Student: This site mixes oily helical surfaces with charged side chains and an exposed strand edge. How does a 75-residue minibinder cover the hydrophobic parts while satisfying the polar ones? The target is a flagellar motor switch protein with a FliN-like C-terminal domain, from Candidatus Curtissbacteria.

Target sequence: MVGKDREDFASGLEGMVRERTGAELADVRALTELDVTELIRDLDVTTNTLLQIERIPKEMRSQDVKGQHLFNCGKVTVLNSVLTLLGQEKVVQAITRRAEAIREDRRREPAVSNF

Starting binder: MKISISDLSKEDIDELIRELIKAIKIMDKAAELMPPSRRPEYESHAEKFKELLEAAAEVKGIDAEEAEKEFERLV

Predicted complex (target, then binder):
């Protein structure tokens, strides 16, 4: 009698998992949906923030600025990886190339008025 | 445009998890360099990536086991 009750309980639990899985799959998709447009905007904003921090000479960077630089480097790295995994490598490359073009232009310009 | 990470391959989910863990560690270390008054602001910005890491881990656990069972039984 006791072993049969254990088996019946396990079978009931298995049934609940299957029914819950159907509804839970819809819930998981809602939780795991990423707004690619927002991620791309985030990458663009974060890249521009790095470009602004880079205008500060390294010897003038406070510990706070160094922390901000490191934080945004980490953020750009993960956004590049996430967007590449989501099939957005062309957009990632375009943002990266634009940032490098800005860096190259700065090397050729006087530092007086780069706003 | 929205894309679900539950549609990624098992290899891509694993890579996503690894990259998120690395980046979160970098962002947490960076927040420690900032004044204590600024840390909550930056930790709040990192929260989105911590939430994504939790979602990716759940997809890996649920998707690897429960989805296969579900599709085999329903199909």
């Amino acid at each position: 009698m006791v072993g049969k009750d254990r088996e019946d309980f396990a079978s009931g639990l298995e049934g609940m998992v299957r029914e819950r899985t159907g509804a839970e799959l819809a819930d998981v998709r809602a939780l795991t949906e990423l707004d690619v447009t927002e991620l791309i905007r985030d990458l663009d904003v974060t890249t521009n923030t790095l470009l602004q921090i880079e205008r500060i000479p390294k010897e003038m960077r406070s510990q706070d600025v160094k922390g901000q630089h490191l934080f945004n480097c980490g953020k750009v790295t993960v956004l590049n990886s996430v967007l590449t995994l989501l099939g957005q490598e062309k957009v990632v490359q375009a943002i990266t190339r634009r940032a490098e073009a800005i860096r190259e232009d700065r090397r050729r310009e006087p530092a007086v008025s780069n706003f | 445009m929205k894309i679900s990470i539950s549609d990624l391959s098992k290899e891509d989910i694993d890579e996503l998890i690894r990259e998120l863990i690395k980046a979160i560690k970098i962002m947490d270390k960076a927040a420690e360099l900032m004044p204590p008054s600024r840390r909550p602001e930056y930790e709040s910005h990192a929260e989105k990536f911590k939430e994504l890491l939790e979602a990716a881990a759940e997809v890996k656990g649920i998707d690897a086991e429960e989805a296969e069972k579900e599709f085999e039984r329903l199909v």

Tutor: The binder pairs a short strand with the target's strand around Leu34, and lays helices across target Phe71, Val78 and Leu85. All structures and binding changes here are computed, and none is confirmed by measurement. Each round is compared with the baseline, the best design so far.

Student: Ala55, in the binder's second helix, only grazes target Leu31 and Thr32. How does Ala55Trp look for predicted binding?

Tutor: Poor; predicted binding deteriorates. Tryptophan rests on Thr32, but the binder shifts, and its Leu16, Arg38 and Ala46 lose contacts with target Leu85, Asp64 and Phe71, respectively. The ring is probably too bulky here.

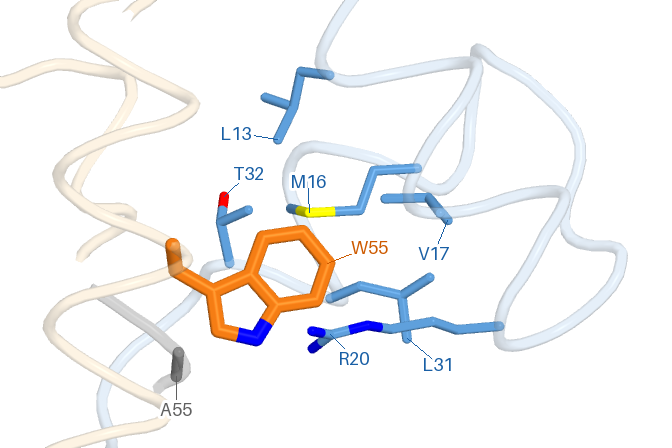
Ala55Trp near target Leu31 and Thr32, with the old side chain gray, the new one orange and target residues blue. Only one of the repeated predictions is pictured each time, with dashes for its possible hydrogen bonds; a bond that most other predictions lack is treated as absent in the text.

Student: Ser4, on the binder's strand, hydrogen-bonds to target Thr32. Statement: Ser4Asp would impair predicted recognition of the target. True?

Tutor: True, in the model. Aspartate keeps that bond but places a negative charge beside target Glu33, and some helix packing is lost elsewhere. Repulsion is a plausible cause.

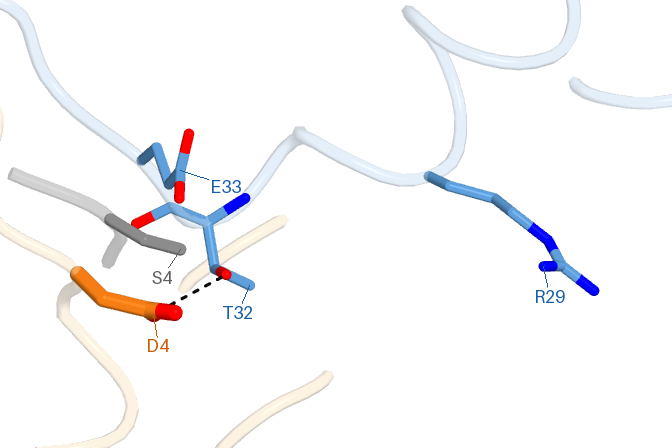
Ser4Asp with target Arg29, Thr32 and Glu33.

Student: Leu33, at the end of the binder's first helix, lies against target Gln63 and Gly67. Is Leu33Met expected to increase affinity?

Tutor: Yes, an increase is expected. Methionine keeps those contacts and also reaches target Lys66. Its longer, flexible chain may follow this surface better than branched leucine. Leu33Met joins the baseline.

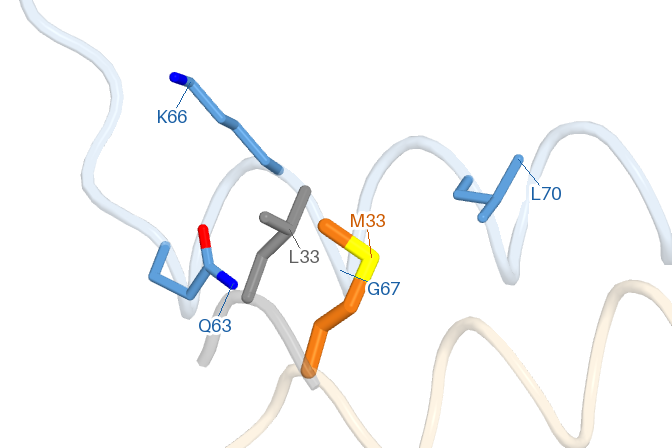
Leu33Met with target Gln63, Lys66, Gly67 and Leu70.

Student: Glu68, in the binder's third helix, has no lasting contact with the target. How does Glu68Ile fare in the predictions?

Tutor: It fares far better and is carried forward. Isoleucine makes no lasting contact either, so local contacts don't explain the gain. Elsewhere, binder Ser4 now hydrogen-bonds to the backbone of target Arg29, Ser6 touches that same arginine, and Asp14 meets target Ala10. The replacement may act indirectly, through how the binder's helices settle.

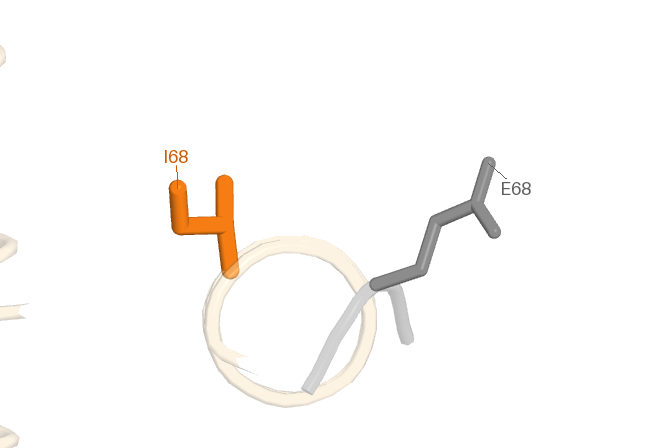
Glu68Ile, with the old binder laid onto the new pose and no target residue near enough to draw.

Student: Binder Glu70, in the same helix, sits against target Phe9, Gly12 and Met16. How does Glu70Lys look in the model?

Tutor: Unremarkable, with predicted binding about unchanged, so Glu70 stays. Lysine touches the same residues, suggesting that the side chain's carbon stretch matters more than its charge.

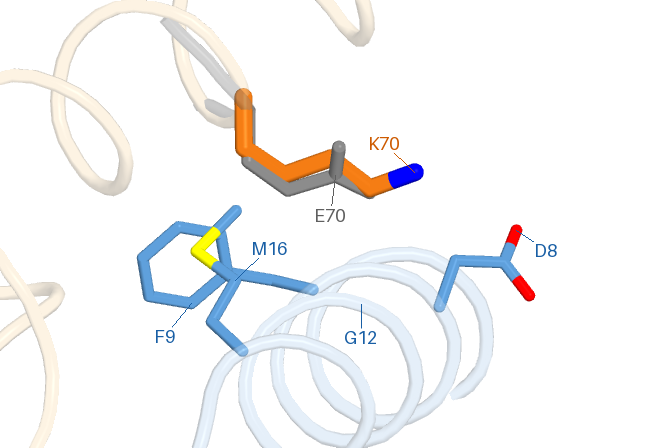
Glu70Lys with target Phe9, Gly12 and Met16.

Student: Next come Phe49Leu, Asp63Asn and Phe71Met together. In the binder, second-helix Phe49 covers target Lys75, Val78 and Leu79; loop residue Asp63 brushes target Arg18; and third-helix Phe71 touches target Phe9. Would the combination impair predicted recognition?

Tutor: Yes, it is predicted to. Leu49 retains only Val78, while Asn63 and Met71 keep their predecessors' contacts. Binder Arg38 and Ala46 also lose packing. Reduced coverage at position 49 is a reasonable suspect, but no single replacement can be blamed.

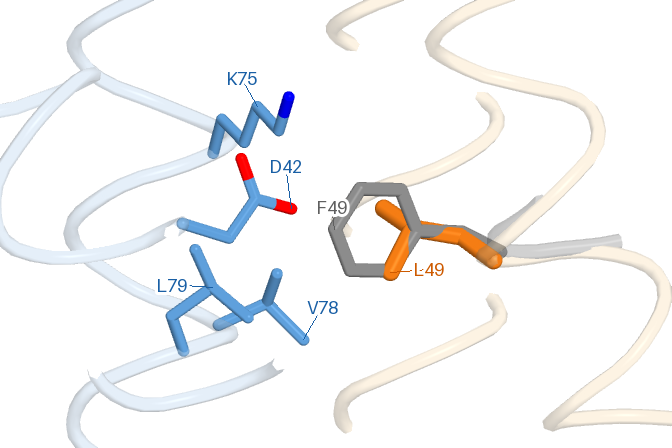
Phe49Leu with target Lys75, Val78 and Leu79.

Student: Ala30, in the binder's first helix, nestles against target Gly67, Leu70 and Phe71. Is Ala30Glu expected to increase affinity?

Tutor: No; a decrease is expected. Glutamate touches Leu70 and Phe71 but loses Gly67, and the binder's distant Ser4 and Ile5 lose their hydrogen bonds to the target. A larger, charged group probably fits this close, nonpolar spot badly.

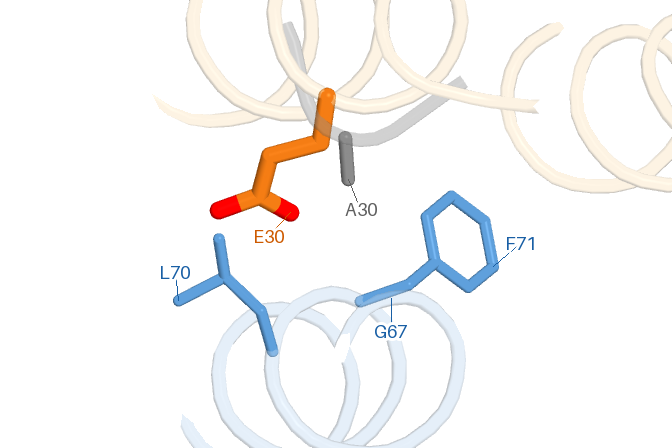
Ala30Glu with target Gly67, Leu70 and Phe71.

Student: Binder Ser4 now hydrogen-bonds to target Thr32 and the Arg29 backbone, and touches Glu33. How does Ser4Asn compare with the baseline in the predictions?

Tutor: About equally, so it isn't adopted in this round. Asparagine preserves the hydrogen bonds and leans on Arg29 instead of Glu33. It resembles aspartate in size but is neutral, supporting the idea that charge was the earlier problem.

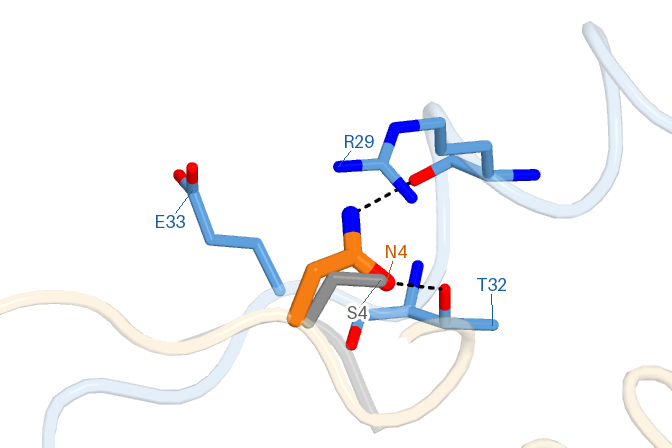
Ser4Asn with target Arg29, Thr32 and Glu33.

Student: Ile21, in the binder's first helix, scarcely reaches target Phe9. How does Ile21Leu look for predicted binding?

Tutor: Much the same, and Ile21 stays. Leucine settles against Phe9, while binder Ile3 loses target Leu86. These may offset each other, or the two isomers may simply serve equally well.

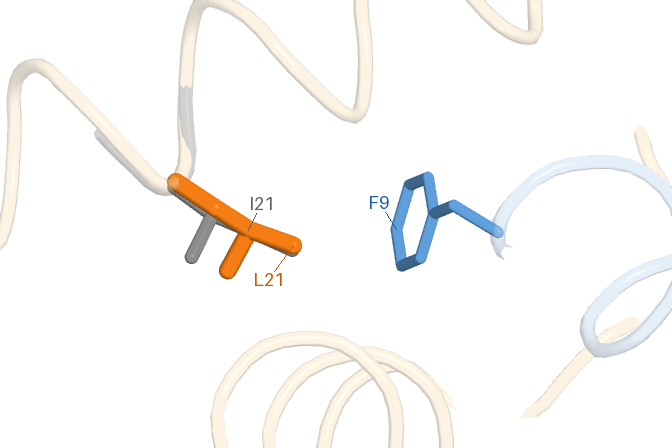
Ile21Leu with target Phe9.

Student: Now Ser4Asn comes with Leu16Met and Arg38Ser. Binder Ser4 still contacts target Arg29, Thr32 and Glu33. First-helix Leu16 touches target Val82 and Leu85. Second-helix Arg38 touches target Gln68 and forms a salt bridge with Asp64. Statement: this set would impair predicted recognition. True?

Tutor: Not true; recognition is predicted to improve, and all three enter the baseline. Asn4 behaves as before, Met16 extends its packing to target Leu86, and Ser38 gives up the salt bridge, hardly touching Asp64. Fuller hydrophobic coverage could explain the gain. Ser4Asn alone changed little, but the other two are never separated, so neither can take the credit.

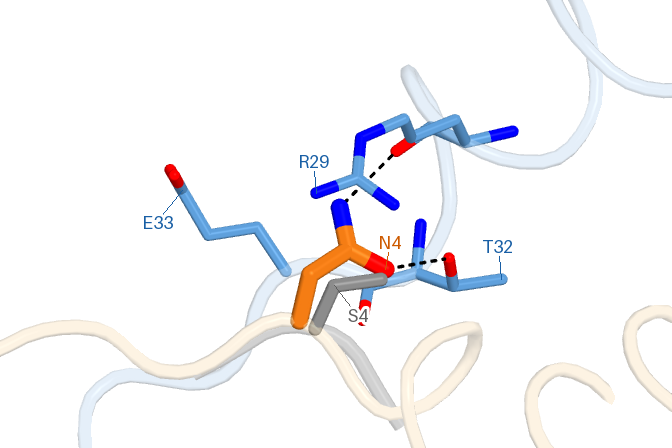
Ser4Asn with target Arg29, Thr32 and Glu33.

Student: Lys48, in the binder's second helix, forms a salt bridge with target Asp42. Is Lys48Glu expected to increase affinity?

Tutor: No; no real change is expected, and Lys48 stays. Glutamate puts like charges together with no evident penalty. Perhaps water screens this pair, although the contacts alone don't say why it is tolerated.

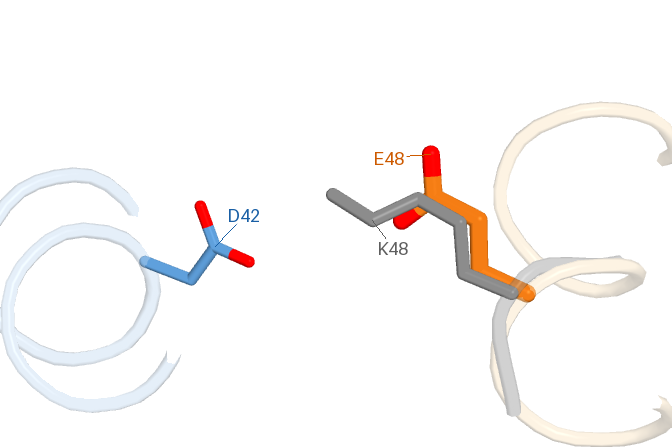
Lys48Glu with target Asp42.

Student: Binder Ile3 pairs its backbone with target Leu34 and rests its side chain on Val36 and Leu86. How does Ile3Tyr fare in the model?

Tutor: About equally, so Ile3 remains. Tyrosine loses Val36 but keeps Leu86 and the backbone pairing, which may be what matters most on this strand.

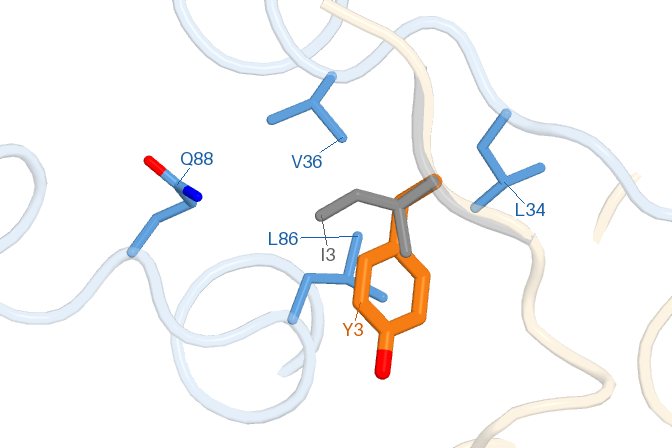
Ile3Tyr with target Leu34, Val36 and Leu86.

Student: Binder Phe49 still covers target Lys75, Val78 and Leu79. How does Phe49Tyr look?

Tutor: Predicted binding holds level, and Phe49 is kept. Tyrosine covers the same patch, which leucine did not. The ring seems to supply the reach, with no apparent benefit from the hydroxyl.

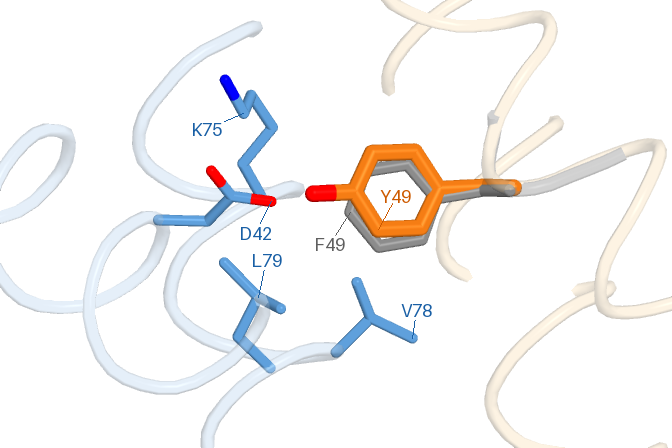
Phe49Tyr with target Lys75, Val78 and Leu79.

Student: Glu58, in the binder's second helix, forms a salt bridge with target Arg18, hydrogen-bonds through its backbone to Arg20, and touches Val28. Statement: Glu58Trp would impair predicted recognition. True?

Tutor: True, the model has recognition suffering. Tryptophan lies against Val28 and Thr32, but the polar links disappear, as does binder Val59's backbone bond to Arg20. Hydrophobic bulk appears to be a poor substitute beside this arginine-bearing loop.

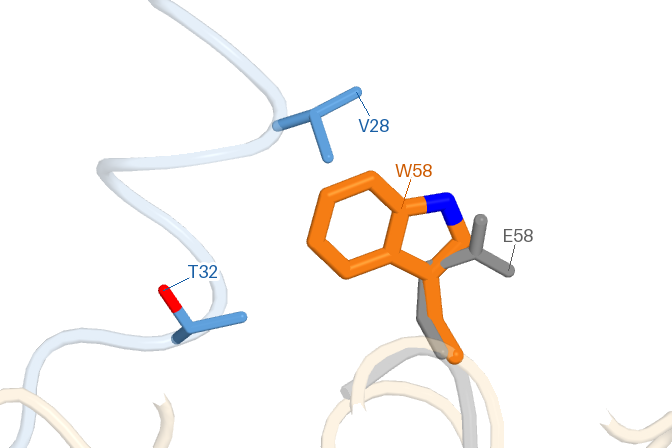
Glu58Trp with target Val28 and Thr32, the old binder laid onto the new pose.

Student: Nearby, binder Lys60 lies along target Leu13 and Val17 and forms a salt bridge with Glu14. Is Lys60Arg expected to increase affinity?

Tutor: No; little change is expected, so Lys60 stays. Arginine keeps the salt bridge but loses the packing, while binder Asp14 picks up target Ala10 and Leu13. Either positive side chain seems adequate.

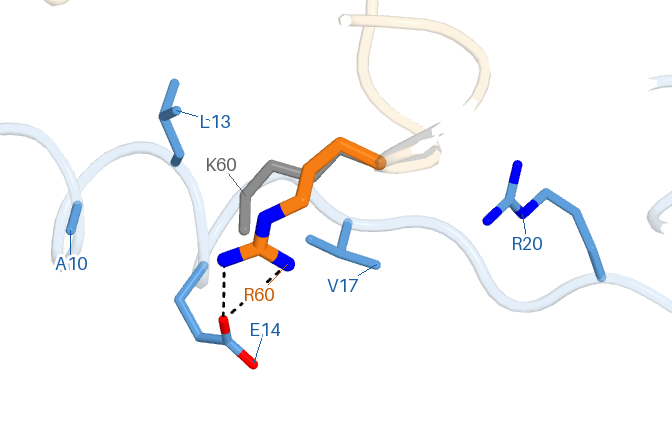
Lys60Arg with target Leu13, Glu14 and Val17.

Student: Binder Val59 touches target Thr32 and hydrogen-bonds through its backbone to Arg20. How does Val59Ala fare in the predictions?

Tutor: It fares about equally and isn't kept. Alanine preserves both interactions, so valine's extra methyl groups probably contribute little.

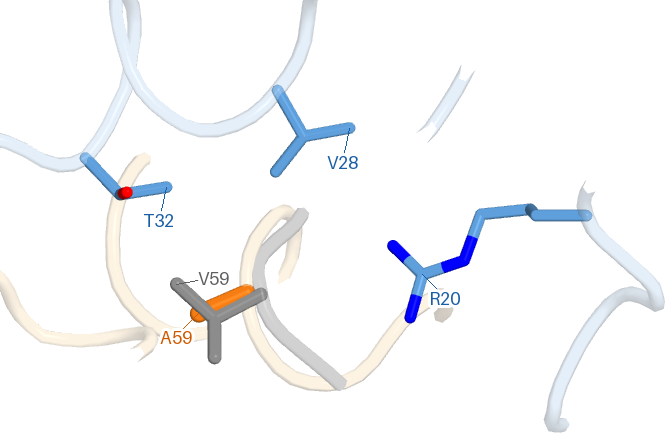
Val59Ala with target Arg20 and Thr32.

Student: Which design comes out best overall?

Tutor: The one carrying Ser4Asn, Leu16Met, Leu33Met, Arg38Ser and Glu68Ile. It is predicted to bind far better than the starting binder, with a confidently modelled interface.

Final binder: MKINISDLSKEDIDEMIRELIKAIKIMDKAAEMMPPSSRPEYESHAEKFKELLEAAAEVKGIDAEEAIKEFERLV

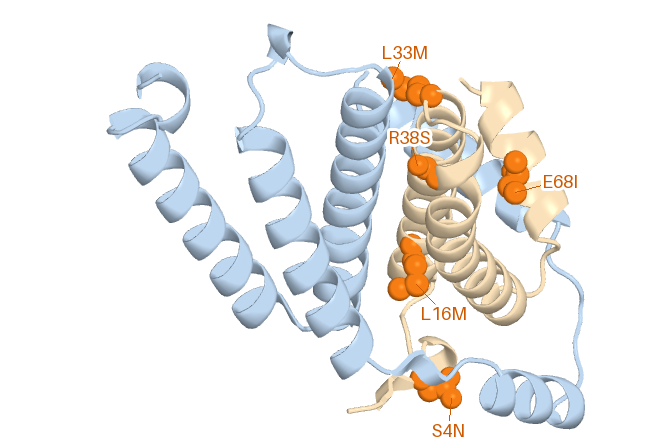
The whole final complex, with the target pale blue, the binder pale orange and side chains that differ from the start as orange spheres.

Student: So what does this target want from a binder?

Tutor: The predictions favor backbone pairing with target Thr32, Leu34 and Val36, with neutral serine or asparagine at binder position 4. Along the target's helices, they favor nonpolar coverage: a small residue at binder position 30, methionine at 33 and probably an aromatic ring at 49. Methionine at 16 covers target Val82, Leu85 and Leu86, though its benefit is seen only in combination. Away from the interface, isoleucine is strongly favored over glutamate at 68.

Among charges, they favor keeping binder Glu58 opposite target Arg18, and accept lysine or arginine at 60 opposite target Glu14. The salt bridges from binder positions 38 and 48 appear dispensable. What they disfavor is aspartate at 4, glutamate at 30, and tryptophan at 55 or 58.